The binder covers a mostly helical patch on a DNA-binding FrmR family transcriptional regulator from Seleniivibrio. The patch is largely basic at one end and acidic at the other, with a methionine between.

Target sequence: MEQKANEEIVKRLQRANGHLSKVIEMIMEGDADIDVAQQMQAVSKAVINAKNLYIRNSIDSRLEGSAARDLAELSKFL

Starting antibody Fv: VH: QVQLTESGPGLVAPSQSLSITCTVSGFSLSRSVVHWVRQPPGKGLEWLVVIYPHNLTEYNSALKSRLSISKDNSKSQVFLKMNSLQTDDTAMYYCARLGSTLYWGQGTTLTVSS VL: DIELTQSPATLSVTPGDSVSLSCRASQSIDRNLHWYQQKSHESPRLLIKYASQLVSGIPSRFSGSGSGTDFTLSINSVETEDFGMYFCQQDKDIPLTFGGGTKLEIK

Predicted starting complex, target first:
């Protein structure tokens, strides 16, 4: 269950990585700034969503382990 | 200069398998997204598959059971395979690298005929 | 999957006429719509990217407009070299999808 959720997070980050490479190419080719900004925003949202899912999965895992200090440290990134 | 060149068998009998190689230059395959697209004669374009950096792959759902994609970064090559060919698989096959948009190869013709 | 519907299927015009080609998406694709020209036995040639950005080397008689679901390619004063097929393509989502094409032919 945790491994399948982390596999999905990895896939989301791999897609975002490919999309970021496209944004870099758009900037290098001088594409319109509004189009670049829109694509960059989409990449940022994808990474933030992956981060949030990762943190939530880590919190759920630690609730089984009763590690209150680790949970407090991890929640700082939310 | 970005270049993509497809090479394949040209003519194949029905029920056989297709294997096409896309040889690339002018960019790093290990950091790039590559697509395959086909076009039957006189018809529109159909997306087949994408391979991402780190080998994530996504397939056209209607063809997924017959398609596979792989690559060799050190050889700058992407490989497309399709099984159980039928005559309606006759098409021009293109590989394309994703830059700001798709950068297309010249394409290679596949004819599936008995 | 995002469906792209092009209309009309065929445009018959005389050189010098101005034309508009339509591409409609089944859901919003923002400005992630690209226009290609394809002549017989050739690979697709990119004309317009991101709905309205003219690609370097493409004649200024080509222009694009639209966002969301409705997009238009315009050719001001068609020249004989412009006859051929025109496709729209979206890359908002996987699978990438293409319109069925509009054939521009001489009247």
């Amino acid at each position: 269950m945790e491994q399948k959720a982390n596999e999905e997070i990895v896939k989301r980050l791999q897609r975002a990585n490919g999309h970021l490479s496209k944004v870099i190419e758009m900037i290098m080719e001088g594409d319109a700034d509004i189009d670049v900004a829109q694509q960059m925003q989409a990449v940022s949202k994808a990474v933030i969503n992956a981060k949030n899912l990762y943190i939530r999965n880590s919190i759920d895992s630690r609730l089984e382990g009763s590690a209150a200090r680790d949970l407090a440290e991890l929640s700082k990134f939310l | 200069q970005v270049q993509l060149t497809e090479s394949g068998p040209g003519l194949v009998a029905p029920s056989q398998s297709l294997s096409i190689t896309c040889t690339v230059s002018g960019f790093s395959l290990s950091r790039s997204v590559v697509h395959w697209v086909r076009q039957p004669p006189g018809k529109g374009l159909e997306w087949l598959v994408v391979i991402y950096p780190h080998n994530l792959t996504e397939y056209n759902s209607a063809l997924k059971s017959r398609l596979s994609i792989s690559k060799d970064n050190s050889k700058s090559q992407v490989f497309l395979k399709m099984n159980s060919l039928q005559t309606d698989d006759t098409a021009m096959y293109y590989c394309a690298r994703l830059g700001s948009t798709l950068y297309w190869g010249q394409g290679t013709t596949l004819t599936v005929s008995s | 999957d995002i469906e792209l519907t092009q209309s009309p299927a065929t445009l018959s015009v005389t050189p010098g006429d101005s034309v508009s080609l339509s591409c409609r998406a089944s859901q919003s694709i923002d400005r992630n719509l690209h226009w290609y020209q394809q002549k017989s036995h050739e690979s697709p040639r990119l004309l317009i990217k991101y709905a309205s950005q003219l690609v370097s080397g493409i004649p200024s008689r080509f222009s694009g407009s639209g966002s969301g679901t409705d997009f238009t390619l315009s050719i001001n004063s068609v020249e004989t070299e412009d006859f051929g097929m025109y496709f729209c393509q979206q890359d908002k989502d996987i699978p990438l999808t293409f319109g069925g094409g509009t054939k521009l032919e001489i009247k």

Binder residues carry HC or LC for heavy or light chain, and all others belong to the target. Numbering is sequential along each chain, not by an antibody scheme. Structures and binding outcomes alike are computed, not measured. Each step is compared with the parent, the best design so far.

Step 1. HC Glu58 forms a salt bridge with Arg15, and HC Arg97 with Glu25. Does HC E58L/R97V make a weaker binder?

Result: Yes, far weaker in the prediction, with no reliable pose. Hydrophobic side chains cannot replace either charge pair, though the two losses cannot be weighed separately.

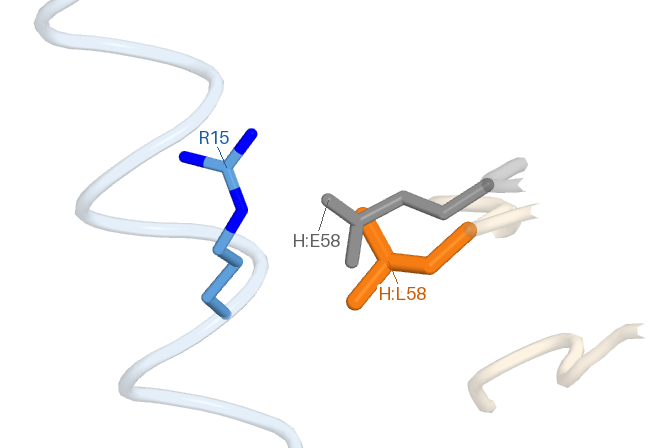
HC E58L beside Arg15, overlaid on the parent's pose, with the old side chain gray, the new one orange and target residues blue. These views use one predicted model apiece and draw its polar contacts as dashes; the discussion ignores those that don't recur across predictions.

Step 2. HC Glu58 pairs with Arg15, and HC Leu98 rests against Lys22. Would HC E58D/L98Q be preferred over the parent?

Result: No, predicted binding is about equal, and the parent stays. The shorter acid keeps the salt bridge, while the glutamine only grazes Lys22. HC Leu56 gains contact with Arg15, but LC Tyr50 loses its hydrogen bond to Lys22, so the changes may cancel.

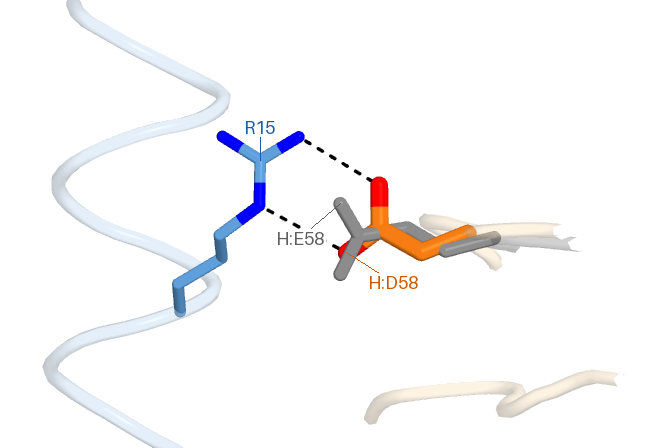
HC E58D beside Arg15.

Step 3. HC Ser100 lies against Met26 and hydrogen-bonds to Glu29. Does HC S100L cost anything?

Result: Yes, predicted binding falls sharply, and no dependable pose emerges. Leucine lacks the hydroxyl and probably crowds a spot suited to a small polar residue.

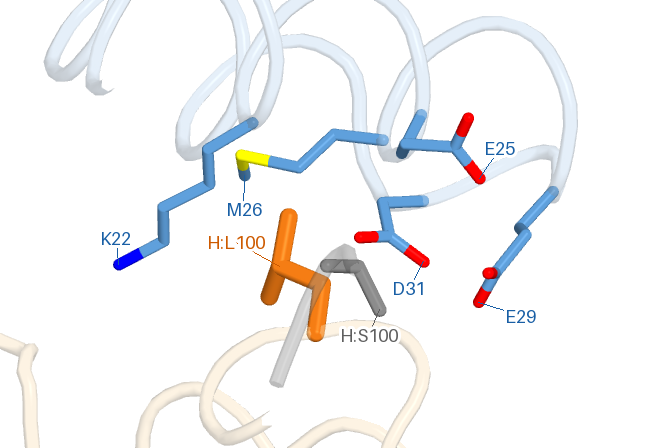
HC S100L overlaid on the parent's pose, near Met26 and Glu29.

Step 4. HC Asn55 has no steady contact, HC Glu58 pairs with Arg15, and LC Asp30 touches Gln38. Does HC N55G/E58D with LC D30T weaken binding?

Result: No, it is predicted to be stronger, and this becomes the parent. HC Asp58 holds the salt bridge and HC Leu56 gains contact with Arg15, while neither HC Gly55 nor LC Thr30 steadily touches the target. Similar Arg15 contacts appear in step 2, so they do not explain the gain alone.

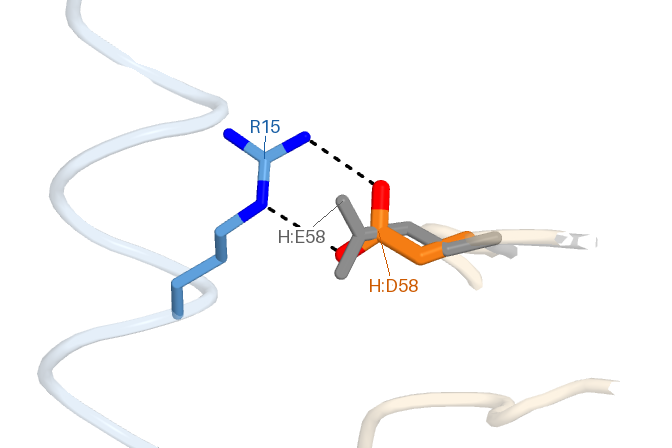
HC E58D next to Arg15.

Step 5. HC Leu56 covers Lys11, Gln14 and Arg15. LC Tyr50 hydrogen-bonds to Lys22 and lies on Met26 and Asp35, while LC Gln53 touches Asp31 and bonds to the Ala32 backbone. Would HC L56S with LC Y50H/Q53G be preferred?

Result: No, the parent is expected to bind far better, and the variant has no trustworthy pose. All three side chains shrink, probably giving up packing at both ends of the patch.

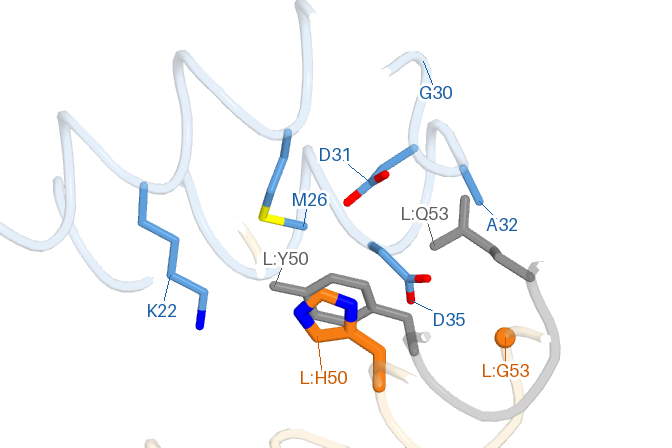
LC Y50H/Q53G near Lys22, Met26, Asp31, Ala32 and Asp35.

Step 6. HC Gly99 grazes Lys22 and Glu25, LC Arg31 pairs with Asp35, and LC Tyr50 spans Lys22, Met26 and Asp35. Is there a cost to HC G99S with LC R31Y/Y50G?

Result: Yes, a large predicted loss, with no settled pose. Removing both a salt bridge and the ring over Met26 is a plausible cause.

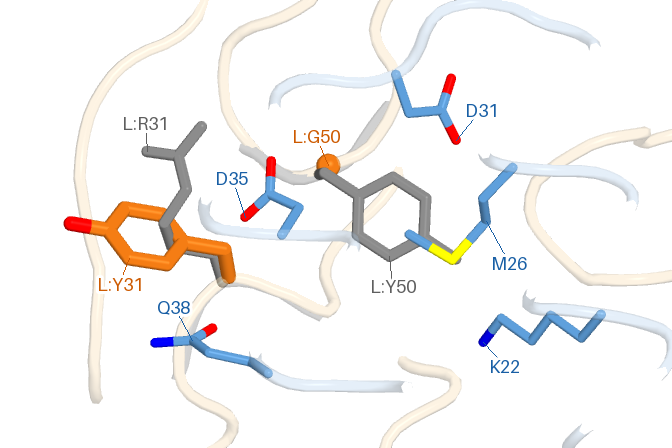
LC R31Y/Y50G overlaid on the parent's pose, near Lys22, Met26 and Asp35.

Step 7. HC Arg97 pairs with Glu25, and HC Ser100 meets Met26 and Glu29. Is HC R97Y/S100W a weaker binder?

Result: Yes, much weaker as modelled, and its placement is uncertain. A charge pair goes, and tryptophan may crowd the serine's site as leucine seems to.

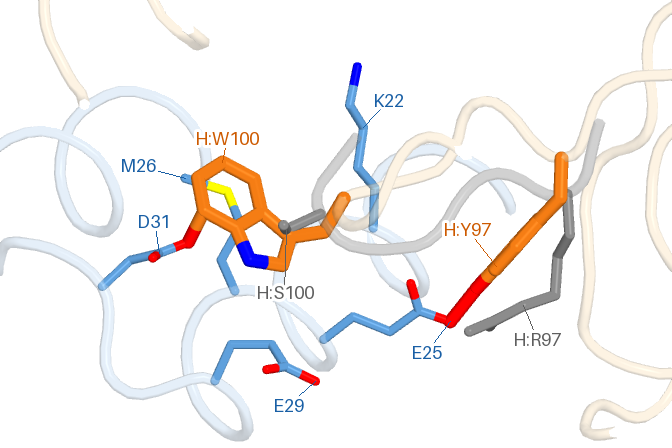
HC R97Y/S100W near Glu25, Met26 and Glu29.

Step 8. HC Leu56 sits against Lys11, Gln14 and Arg15. Would HC L56Y be favored over the parent?

Result: No, the prediction strongly favors the parent and finds no reliable pose for the variant. Leucine probably fits the aliphatic stems of these residues better than a longer ring tipped with a hydroxyl.

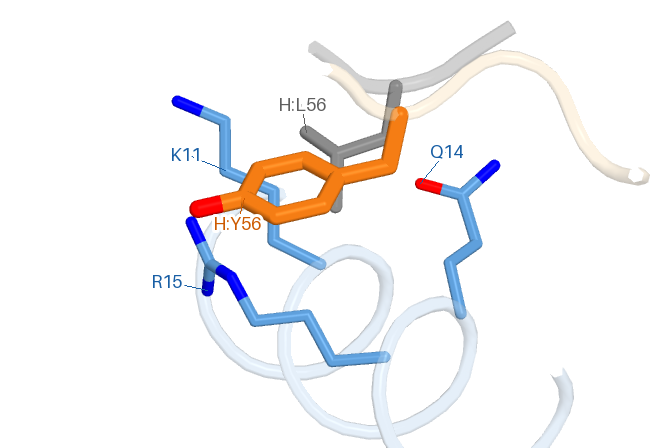
HC L56Y overlaid on the parent's pose, near Lys11, Gln14 and Arg15.

Step 9. LC Tyr50 bonds to Lys22 and covers Met26 and Asp35. Does LC Y50S cost anything?

Result: Yes, computed binding drops steeply, leaving no clear pose. Serine keeps a hydroxyl, so the ring's reach and surface appear to be what matter.

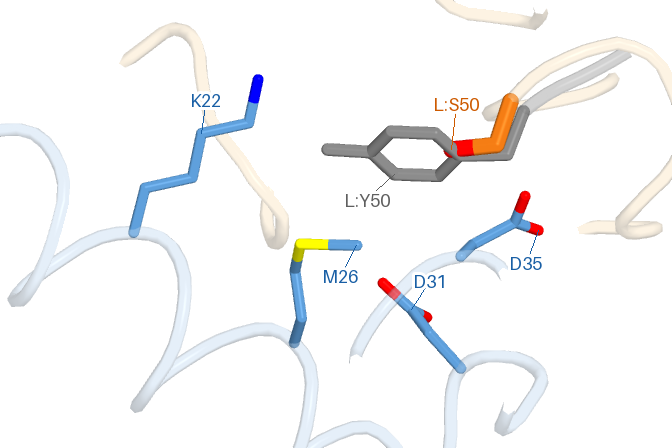
LC Y50S overlaid on the parent's pose, near Lys22, Met26 and Asp35.

Step 10. HC Pro53 only brushes Asn17 and Gly18, while LC Tyr50 contacts Lys22, Met26 and Asp35. Does HC P53Q with LC Y50W weaken binding?

Result: No, predicted binding strengthens, and both substitutions carry forward. The glutamine lies against Asn17 and hydrogen-bonds to Ser21. The tryptophan spreads over Lys22, Met26, Asp31, Asp35 and Gln39, and hydrogen-bonds to Asp31. HC Leu56 adds a backbone hydrogen bond to Gln14, and HC Ser100 switches its bond from Glu29 to Asp31. Either substitution could drive the gain.

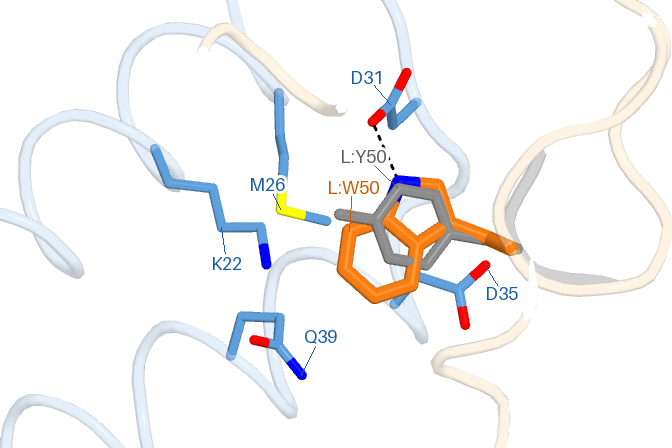
LC Y50W among Lys22, Met26, Asp31, Asp35 and Gln39.

Step 11. LC Gln53 touches Asp31 and bonds to the Ala32 backbone. Would LC Q53G be preferred?

Result: No, the parent is predicted to bind far better. Glycine makes no steady contact, and other contacts go too: HC Leu98 with Lys22, LC Lys49 with Glu29, and LC Trp50's packing on Asp31. HC Ser100 gains contacts with Glu25. In this parent, the glutamine seems to steady its neighbors.

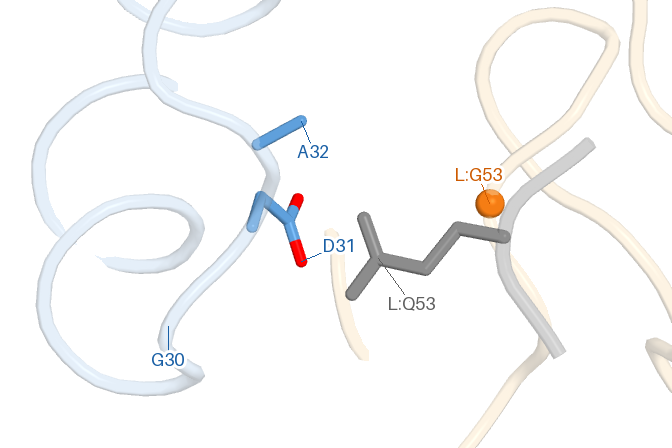
LC Q53G near Gly30, Asp31 and Ala32.

Step 12. HC Leu98 rests against Lys22. Does HC L98Q cost any binding?

Result: No, it gains in the prediction and becomes the parent. Glutamine keeps the Lys22 contact and adds a hydrogen bond to the Gly18 backbone, which leucine's side chain cannot make. That bond is absent in step 2, so the benefit probably depends on the surrounding residues.

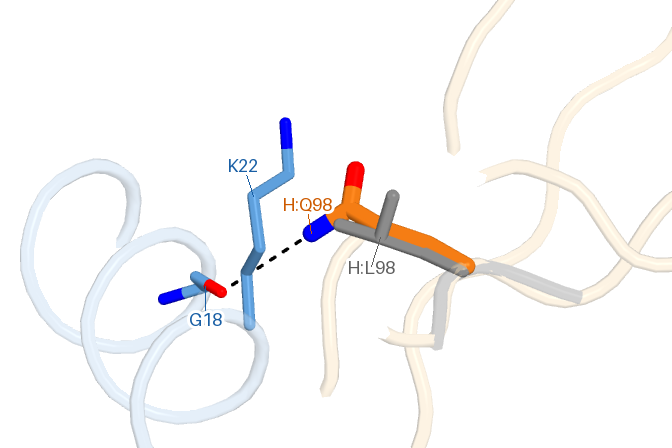
HC L98Q beside Gly18 and Lys22.

Step 13. HC Gly99 grazes Lys22 and Glu25, LC Lys49 pairs with Glu29 and Asp31, and LC Trp50 covers the area around Met26. Is HC G99W with LC K49Y/W50R a weaker binder?

Result: Yes, far weaker as computed. The tyrosine barely reaches Asp31, and the arginine pairs with Asp31 but brings positive charge close to Lys22. The new tryptophan lies on Glu25, while HC Arg97 loses its salt bridge there and HC Gln98 its packing on Lys22. Lost charge pairs and repulsion probably both contribute.

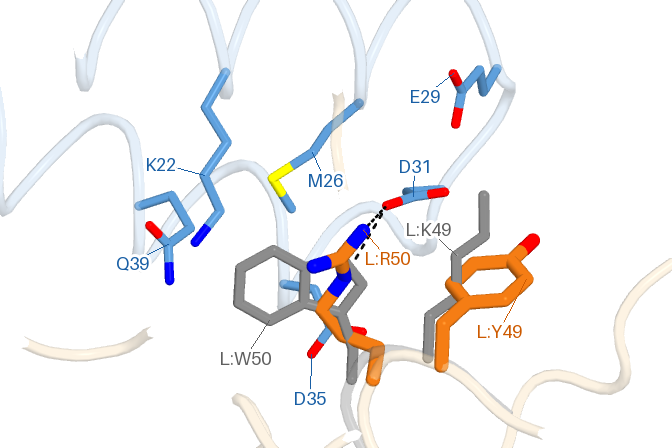
LC K49Y/W50R near Lys22, Met26, Glu29 and Asp31.

Step 14. HC Arg97 pairs with Glu25, LC Arg31 with Asp35, and LC Lys49 with Glu29 and Asp31. Would HC R97Y with LC R31N/K49F be preferred?

Result: No, modelled binding is far poorer than the parent's, with no dependable pose. Stripping three positive charges likely leaves the acidic end of the patch without partners.

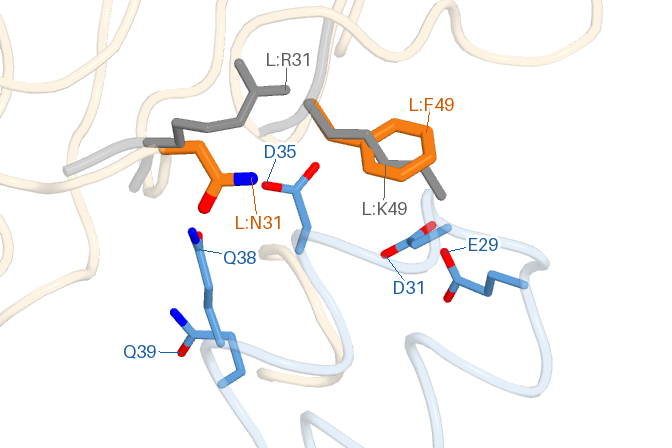
LC R31N/K49F overlaid on the parent's pose, near Glu29, Asp31 and Asp35.

Step 15. HC Arg31 grazes Ser21, HC His54 touches Gln14, and LC Gln53 hydrogen-bonds to Asp31 and the Ala32 backbone. Is there a cost to HC R31S/H54K with LC Q53G?

Result: No, predicted binding improves, and all three carry forward. The serine still grazes Ser21, the lysine touches Gln14, and the glycine has no steady contact. These contacts do not explain the gain. Given step 11, the HC substitutions here or the inherited HC Gln98 may offset the loss of LC Gln53.

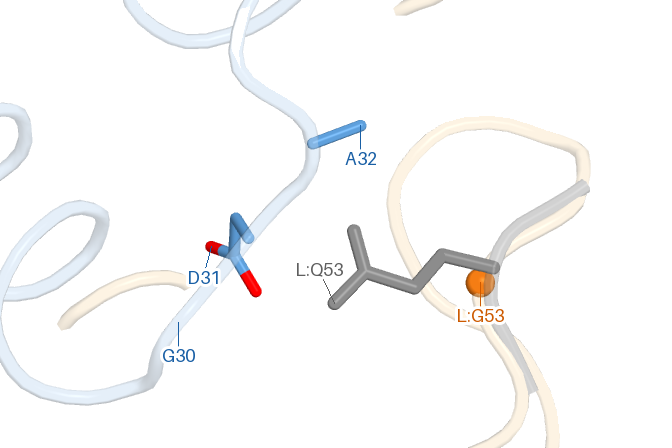
LC Q53G beside Gly30, Asp31 and Ala32.

Step 16. HC Leu56 covers Lys11, Gln14 and Arg15, HC Asp58 pairs with Arg15, and LC Trp50 spans Lys22 to Gln39. Does HC L56F/D58E with LC W50Y weaken binding?

Result: Yes, greatly in the prediction. Both HC replacements keep their contacts, but the tyrosine loses Lys22 and Asp31. HC Ser100 returns from Asp31 to Glu29, and LC Arg31 no longer packs against Asp35. The smaller ring is a likely cause, though it is not tested alone.

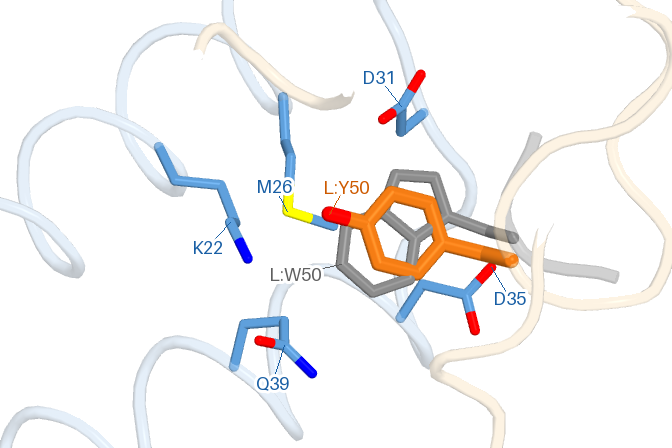
LC W50Y near Lys22, Met26, Asp31, Asp35 and Gln39.

The best design comes from step 15 and carries HC R31S/P53Q/H54K/N55G/E58D/L98Q and LC D30T/Y50W/Q53G. It is predicted to bind far better than the starting design, with a confidently modelled interface.

Final sequence: VH: QVQLTESGPGLVAPSQSLSITCTVSGFSLSSSVVHWVRQPPGKGLEWLVVIYQKGLTDYNSALKSRLSISKDNSKSQVFLKMNSLQTDDTAMYYCARQGSTLYWGQGTTLTVSS VL: DIELTQSPATLSVTPGDSVSLSCRASQSITRNLHWYQQKSHESPRLLIKWASGLVSGIPSRFSGSGSGTDFTLSINSVETEDFGMYFCQQDKDIPLTFGGGTKLEIK

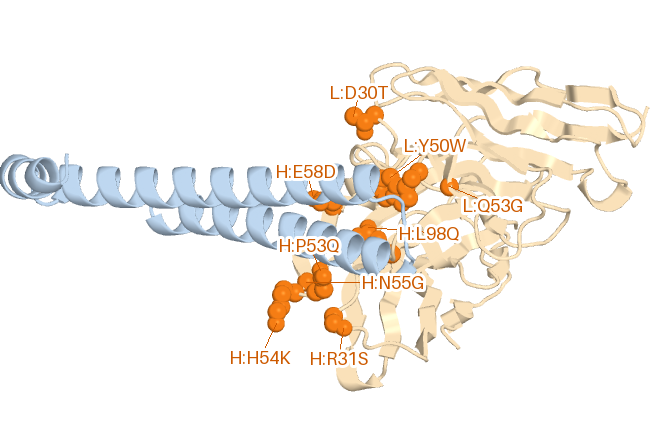
The final complex, with the target pale blue, the binder pale orange and side chains that differ from the start as orange spheres.

What does this target want from a binder? The predictions favor complementary charges: an acid at HC 58 for Arg15, LC Asp91 for Lys22, and bases at HC 97, LC 31 and LC 49 for Glu25, Asp35 and the Glu29/Asp31 pair. This rests on contacts and combined substitutions, since none of these charges is removed alone.

They also favor a large aromatic at LC 50 over Met26, with tryptophan in the best designs, along with leucine at HC 56 and a small polar residue at HC 100. Glutamines at HC 53 and HC 98 supply hydrogen bonds to Ser21 and the Gly18 backbone.

The predictions argue against bulk at HC 100, tyrosine at HC 56, a small residue at LC 50 and, less certainly, positive charge beside Lys22. Removing LC Gln53 is risky, as it hurts alone and is tolerated only alongside other substitutions.